A phenylalanine on a loop, with a glutamate nearby, marks one edge of this site on an anti-sigma factor antagonist from a Pseudonocardiales bacterium. The binder is a helical miniprotein of 66 residues. All structures here are predicted, and every effect on binding is computed from them rather than measured.

Target: MTPPSRRRQSAPGCGHEVPLRALPSIVAGVNSAYPDIVGVQVAEHGPDTRVVTVTGEVDALTAHQLSTVLTAQLDVARLVVVSLDGVQFLASAGLRVLFEVNELAARHDRHLWLVCNSPAATRTLETAGLWEHFTFADTVPDALNNSS

Starting binder: SKDILKKIFLKILIELLKENPDVSDYDREILREIIEDYGDDDGYDKMEALYDNILYELRRRRRRAR

Structure prediction before any mutation:
């Protein structure tokens, strides 16, 4: 798992393959070029609460997407509930984002609550003692019922 | 906050090694060195790298085992 060095893959302009997006996609094949390894979806629950649902794999390649979304939602809501139930793989970069965003929330008098029912992730988080650093809710509905 | 993350990753690494006795002697030796140098600023980066390496190895094993 060596991250590629700088991926700033600014392609040089030599040799011309047509860029992947220069041709119109066939409707049935439009999704084959860019597999999404992480999904981050936001739902609003009133003016002060957002629910962020994370799916797939959070690692060094994808953690910035999670960080950007969480930071943006904490800017506009006092409570952000993050569901990790669909996360299949959570590497150190993902844990760092969650910890750093939680500290950001506390500094700005905002709240980050986690929902994590995946058996593997639950065991890791409980073993590491993360209860003392995060606020957990059993389910998204439970978090929403307790939010004011 | 960096000290809190170091404690978290150290706990996770210890539990991963307990739950997975197959982890290589090389990875166990790296963890021992990290513990001996716990106050070192480079120790945090070494813990993250070790954690991710073990995690990716365990993920490969699960995919092979089906």
């Amino acid at each position: 798992m060596t991250p590629p060095s700088r991926r700033r893959q600014s392609a040089p302009g030599c040799g011309h393959e047509v860029p992947l997006r220069a041709l119109p996609s066939i409707v049935a094949g439009v999704n084959s070029a860019y597999p999404d390894i992480v999904g981050v979806q936001v739902a609003e629950h009133g003016p002060d609460t957002r629910v962020v649902t994370v799916t797939g794999e959070v690692d060094a390649l994808t953690a910035h997407q999670l960080s950007t979304v969480l930071t943006a939602q904490l800017d506009v809501a006092r409570l952000v509930v993050v569901s990790l139930d669909g996360v299949q793989f959570l590497a150190s970069a993902g844990l760092r984002v969650l910890f750093e965003v939680n500290e950001l929330a506390a500094r700005h008098d905002r709240h980050l609550w986690l929902v994590c029912n995946s058996p593997a992730a639950t065991r890791t988080l409980e073993t590491a003692g993360l209860w003392e650093h995060f606020t957990f809710a059993d389910t998204v509905p439970d978090a929403l019922n307790n939010s004011s | 906050s960096k000290d809190i993350l170091k404690k978290i990753f150290l706990k996770i690494l210890i539990e991963l090694l307990k739950e997975n006795p197959d982890v290589s002697d090389y990875d166990r030796e790296i963890l021992r060195e990290i513990i001996e140098d716990y106050g070192d600023d480079d120790g945090y980066d070494k813990m993250e790298a070790l954690y991710d390496n073990i995690l990716y190895e365990l993920r490969r094993r699960r995919r092979r085992a089906r």

The binder's first helix lies against target F99, L130 and T127, while its third reaches S92 and that loop phenylalanine, F89. Mutations always belong to the binder, and the partners they contact belong to the target. Each variant is built on and compared with the working design, the best so far.

What does I8N+F9V+L55F+Y56N do? I8 rests against F99, L130 and H133, F9 against S92 and L95, and L55 and Y56 against F89.

Result: It ranks lower, with no reliable pose. Losing hydrophobic bulk on both helices may be responsible.

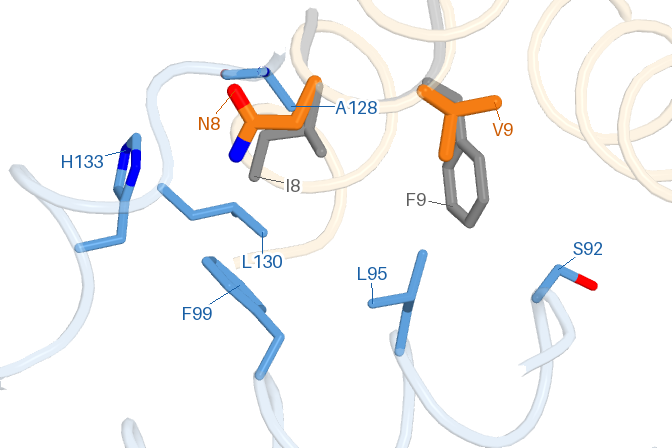
I8N and F9V near L95, F99 and L130, with old side chains gray, new ones orange and target residues blue. Throughout, dashed lines are the polar contacts of just the one model drawn; some don't hold up in repeat predictions, and the text doesn't count them.

How does S1A+L5Y+K11I+I12M fare? In the first helix, L5 meets F99 and I12 meets A128. K11 grazes A128 and G129, and the terminal S1 grazes F99 and E103.

Result: Predicted binding is reduced. The placement is uncertain, so contacts cannot single out a cause.

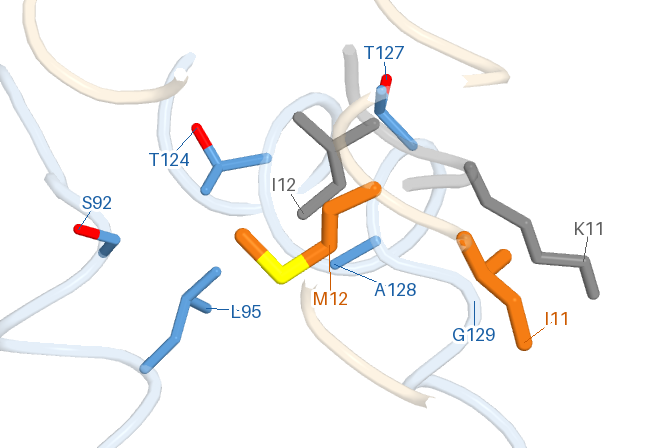
I12M and K11I near T127, A128 and G129.

What about R59E? On the third helix, R59 forms a salt bridge with E57 and leans on F89.

Result: The variant ranks worse and lacks a dependable pose. A negative charge beside E57 would plausibly be repelled.

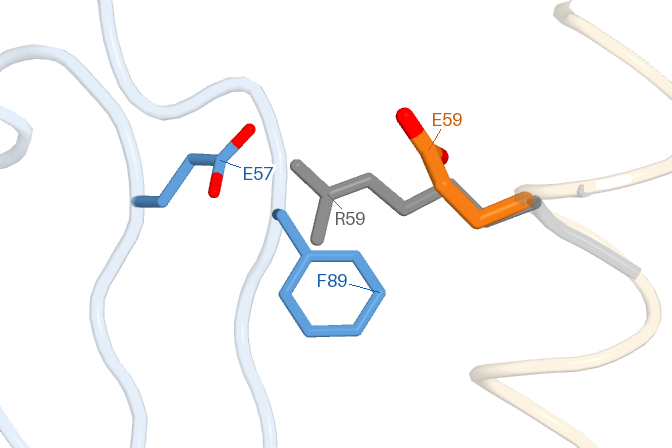
R59E with E57 and F89.

And R59K, which keeps the positive charge at that spot?

Result: Predicted binding is about unchanged, though the pose is uncertain. Lysine seems to offer no advantage, and arginine stays.

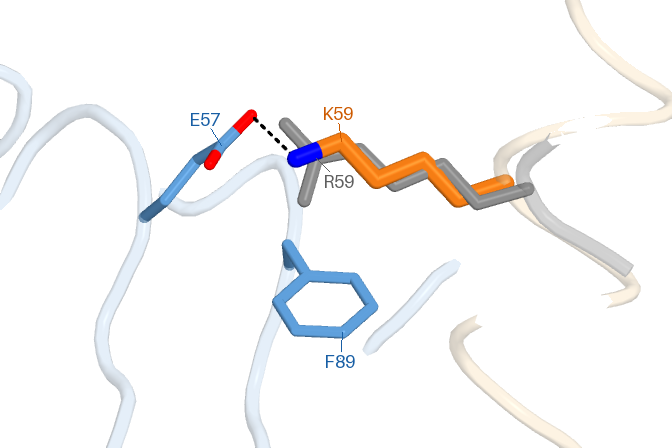
R59K with E57 and F89.

What follows from E19V+E48R? E19 only brushes R123, whereas E48, on the third helix, touches S92 and pairs with R96.

Result: It underperforms in silico, without a settled pose. Arginine facing R96 probably turns attraction into repulsion, though E19V may contribute.

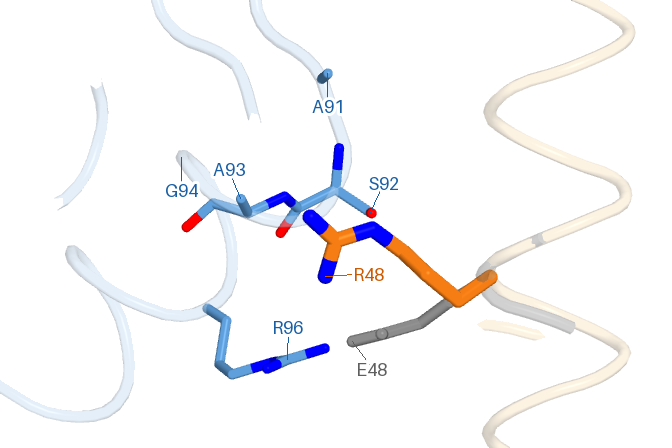
E48R near S92 and R96.

How does I8Y+Y44A+E48K+D52E compare? I8 sits by F99 and L130, Y44 skims R96, E48 pairs with R96, and D52 hydrogen bonds to the side chain and backbone of S92.

Result: This ranks lower, and no trustworthy pose emerges. A positive charge near R96 is again one suspect among several.

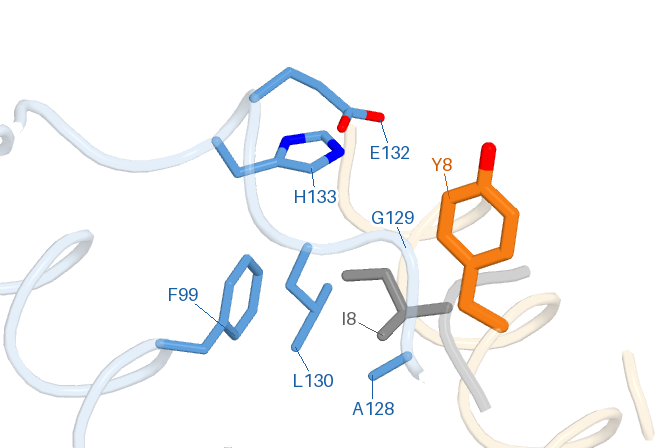
I8Y near F99, L130 and H133.

What happens with F9A, which trims the ring lying against S92 and L95 to a methyl group?

Result: Predicted binding is reduced, and the placement is unclear. The ring likely supplies hydrophobic contact that alanine cannot reach.

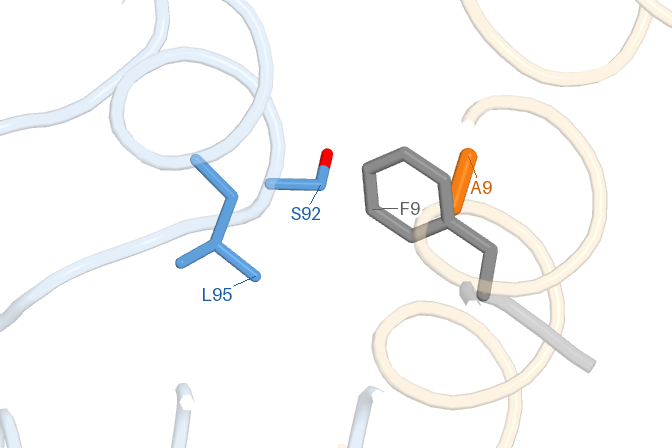
F9A with S92 and L95.

Where does Y44L+R59M land? Y44 has marginal contact with R96, and R59 engages both E57 and F89.

Result: It ranks far higher and becomes the working design. L44 still only skims R96, while M59 keeps the F89 contact without the salt bridge. An uncharged chain may suit that ring, but the two mutations share the credit.

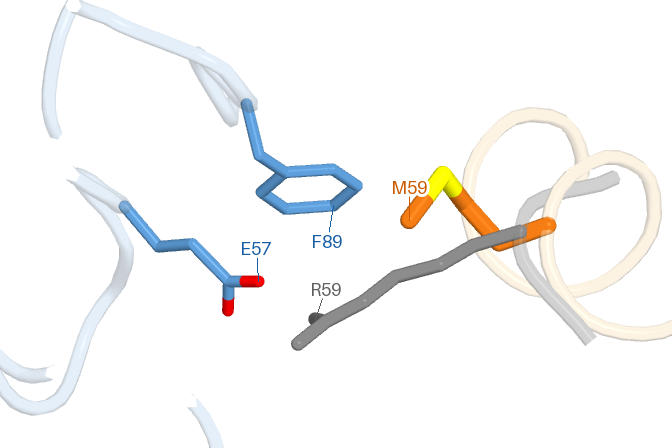
R59M with E57 and F89.

What does Y51A do? This third-helix tyrosine hydrogen bonds to the L90 backbone and nestles against A91, S92 and L95.

Result: The variant ranks far worse, with no reliable pose. Alanine removes ring and hydroxyl together, suggesting that Y51 is an anchor.

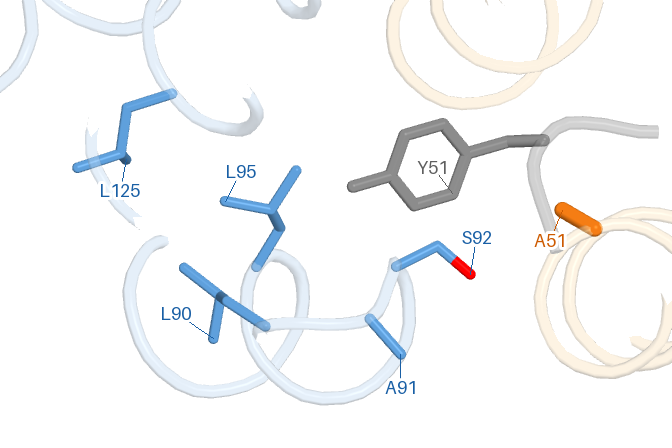
Y51A near L90, A91, S92 and L95.

How about E15D+E48R? E15 has no consistent partner in the working design, and E48 still contacts S92 and R96.

Result: Predicted binding is greatly reduced. The binder adopts a different pose, with D15 grazing S92 and R48 pairing with E100 while close to the like-charged R96. That repulsion may outweigh the new salt bridge.

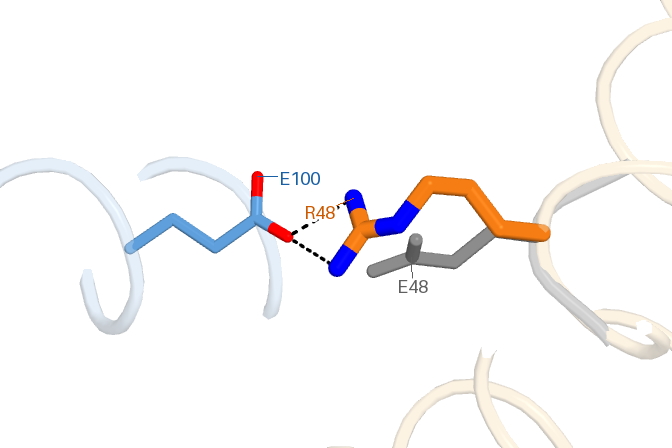
E48R with E100, the old binder laid onto the new pose.

What comes of L16W+E48M+L55A+R62D? Neither L16 in the first helix nor R62 in the third has a regular partner. E48 meets S92 and R96, and L55 meets F89.

Result: It outperforms the working design in silico and replaces it. W16 reaches T124, D62 forms a salt bridge with R123, and A55 still touches F89. M48 lies along S92 and R96, its backbone hydrogen bonding to S92. The wider footprint may explain the gain, though no mutation is isolated.

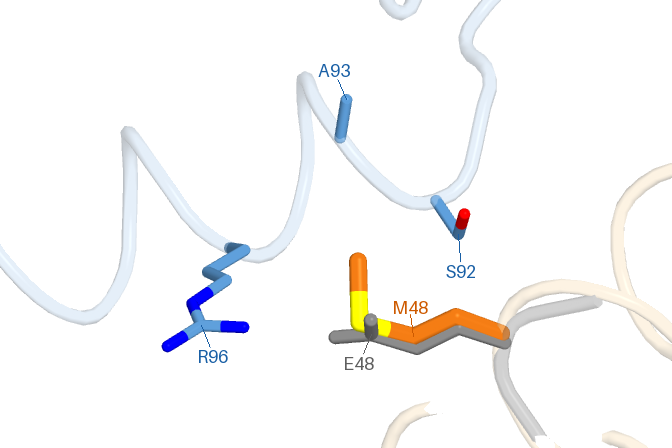
E48M with S92, A93 and R96.

How does L5Y+I8L+M48A+Y51F fare? L5 now touches R96 and F99, I8 touches F99, L130 and H133, and M48 covers S92 and R96. Y51 bonds to L90 and contacts A91, S92 and T124.

Result: It ranks far lower, and its pose is unresolved. Phenylalanine lacks the hydroxyl that reaches L90, one possible cause alongside the altered packing.

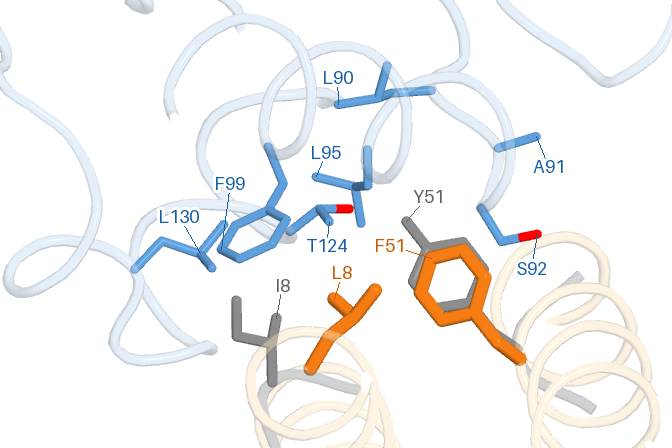
Y51F and I8L near L90, L95, F99 and L130.

What about S1R+E15F+W16L+M59F? The backbone of S1 hydrogen bonds to E103, while E15 touches T127, W16 touches T124 and M59 touches F89.

Result: This ranks worse. F15 keeps T127, F59 spreads over E57, Q88 and F89, and D52 gains packing with S92. However, L16 loses its partner, R1 approaches the positive R107, and both the M48 hydrogen bond and the D62 salt bridge disappear. These costs seem to exceed the gains.

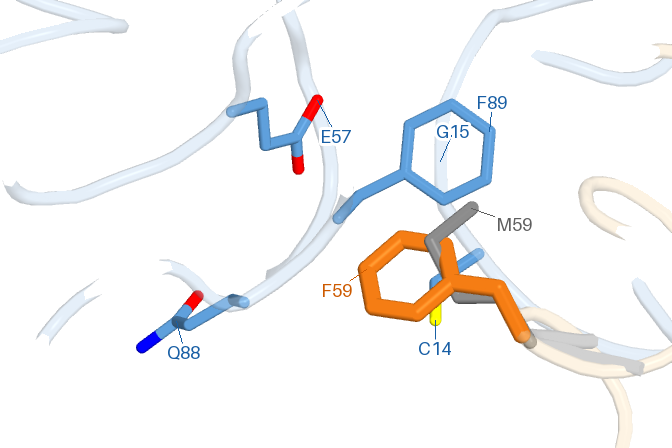
M59F with E57, Q88 and F89.

What follows from L5D+I12V+M48N+Y51V? L5 adjoins R96 and F99, I12 brushes L95, M48 spans S92 and R96, and Y51 holds the L90 backbone.

Result: Predicted binding is sharply reduced, with no dependable pose. Every replacement is smaller or more polar, which probably strips away too much hydrophobic contact.

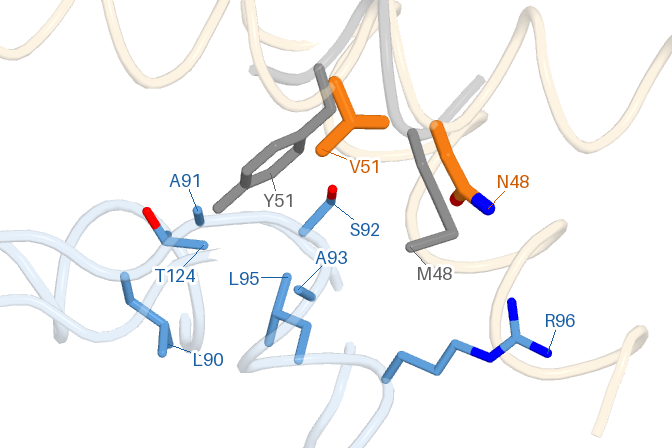
Y51V and M48N near L90, S92 and R96.

How does I12M+D52N compare? I12 has slight contact with L95, and D52 hydrogen bonds to S92.

Result: It underperforms badly in silico. M12 reaches L95 and A128 and N52 keeps the S92 bonds, so local contacts do not explain the drop. The D62 salt bridge to R123 is lost, perhaps reflecting a subtle shift.

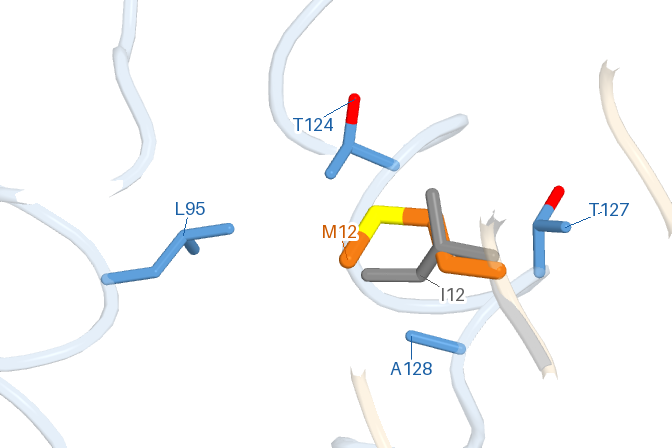
I12M near L95 and A128.

What does M59N do, putting a short polar side chain where methionine meets F89?

Result: Predicted binding is improved, and the mutation is kept. N59 still touches F89, so its contacts leave the gain unexplained. A compact, neutral amide may simply fit this edge better.

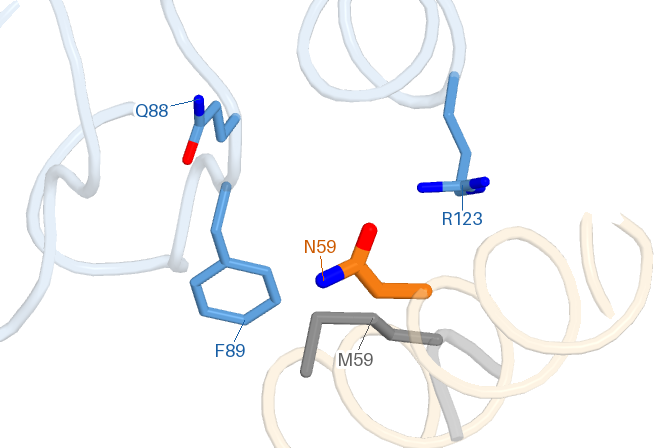
M59N near Q88, F89 and R123.

This last working design is the best overall. It carries L16W+Y44L+E48M+L55A+R59N+R62D and ranks far higher than the start, with a confidently predicted interface.

Final binder: SKDILKKIFLKILIEWLKENPDVSDYDREILREIIEDYGDDDGLDKMMALYDNIAYELNRRDRRAR

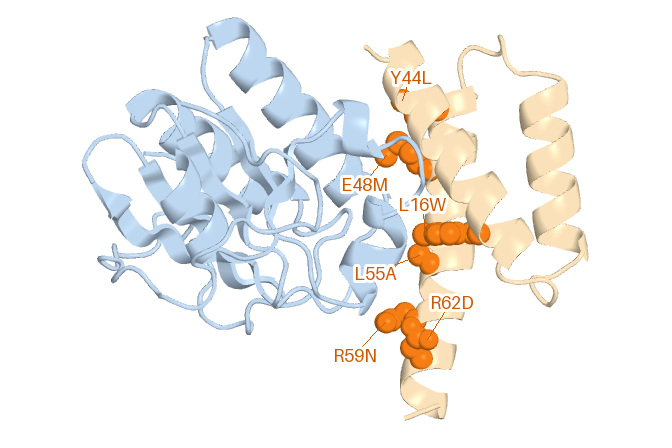
The final complex, with the target pale blue, the binder pale orange and the changed side chains as orange spheres.

The predictions favor a binder with large aromatics in the middle of the site: Y51, bonding to the L90 backbone and T124, and F9, against L95. These have the most direct support, since alanine at either position alone lowers the ranking. Around them, the best model places aliphatic I4, L5 and I8 on F99, I12 by L130, M48 along R96, and D52 hydrogen bonded to S92. Target R123 is met by W16, L58 and the acidic D62, although their separate contributions are untested.

Beside F89, the predictions prefer neutral asparagine at binder position 59, with binder R63 now supplying the salt bridge to E57. They argue against an acid at 59 and against shrinking positions 9 or 51. Less directly, they also disfavor a positive charge at 48, facing the target's R96.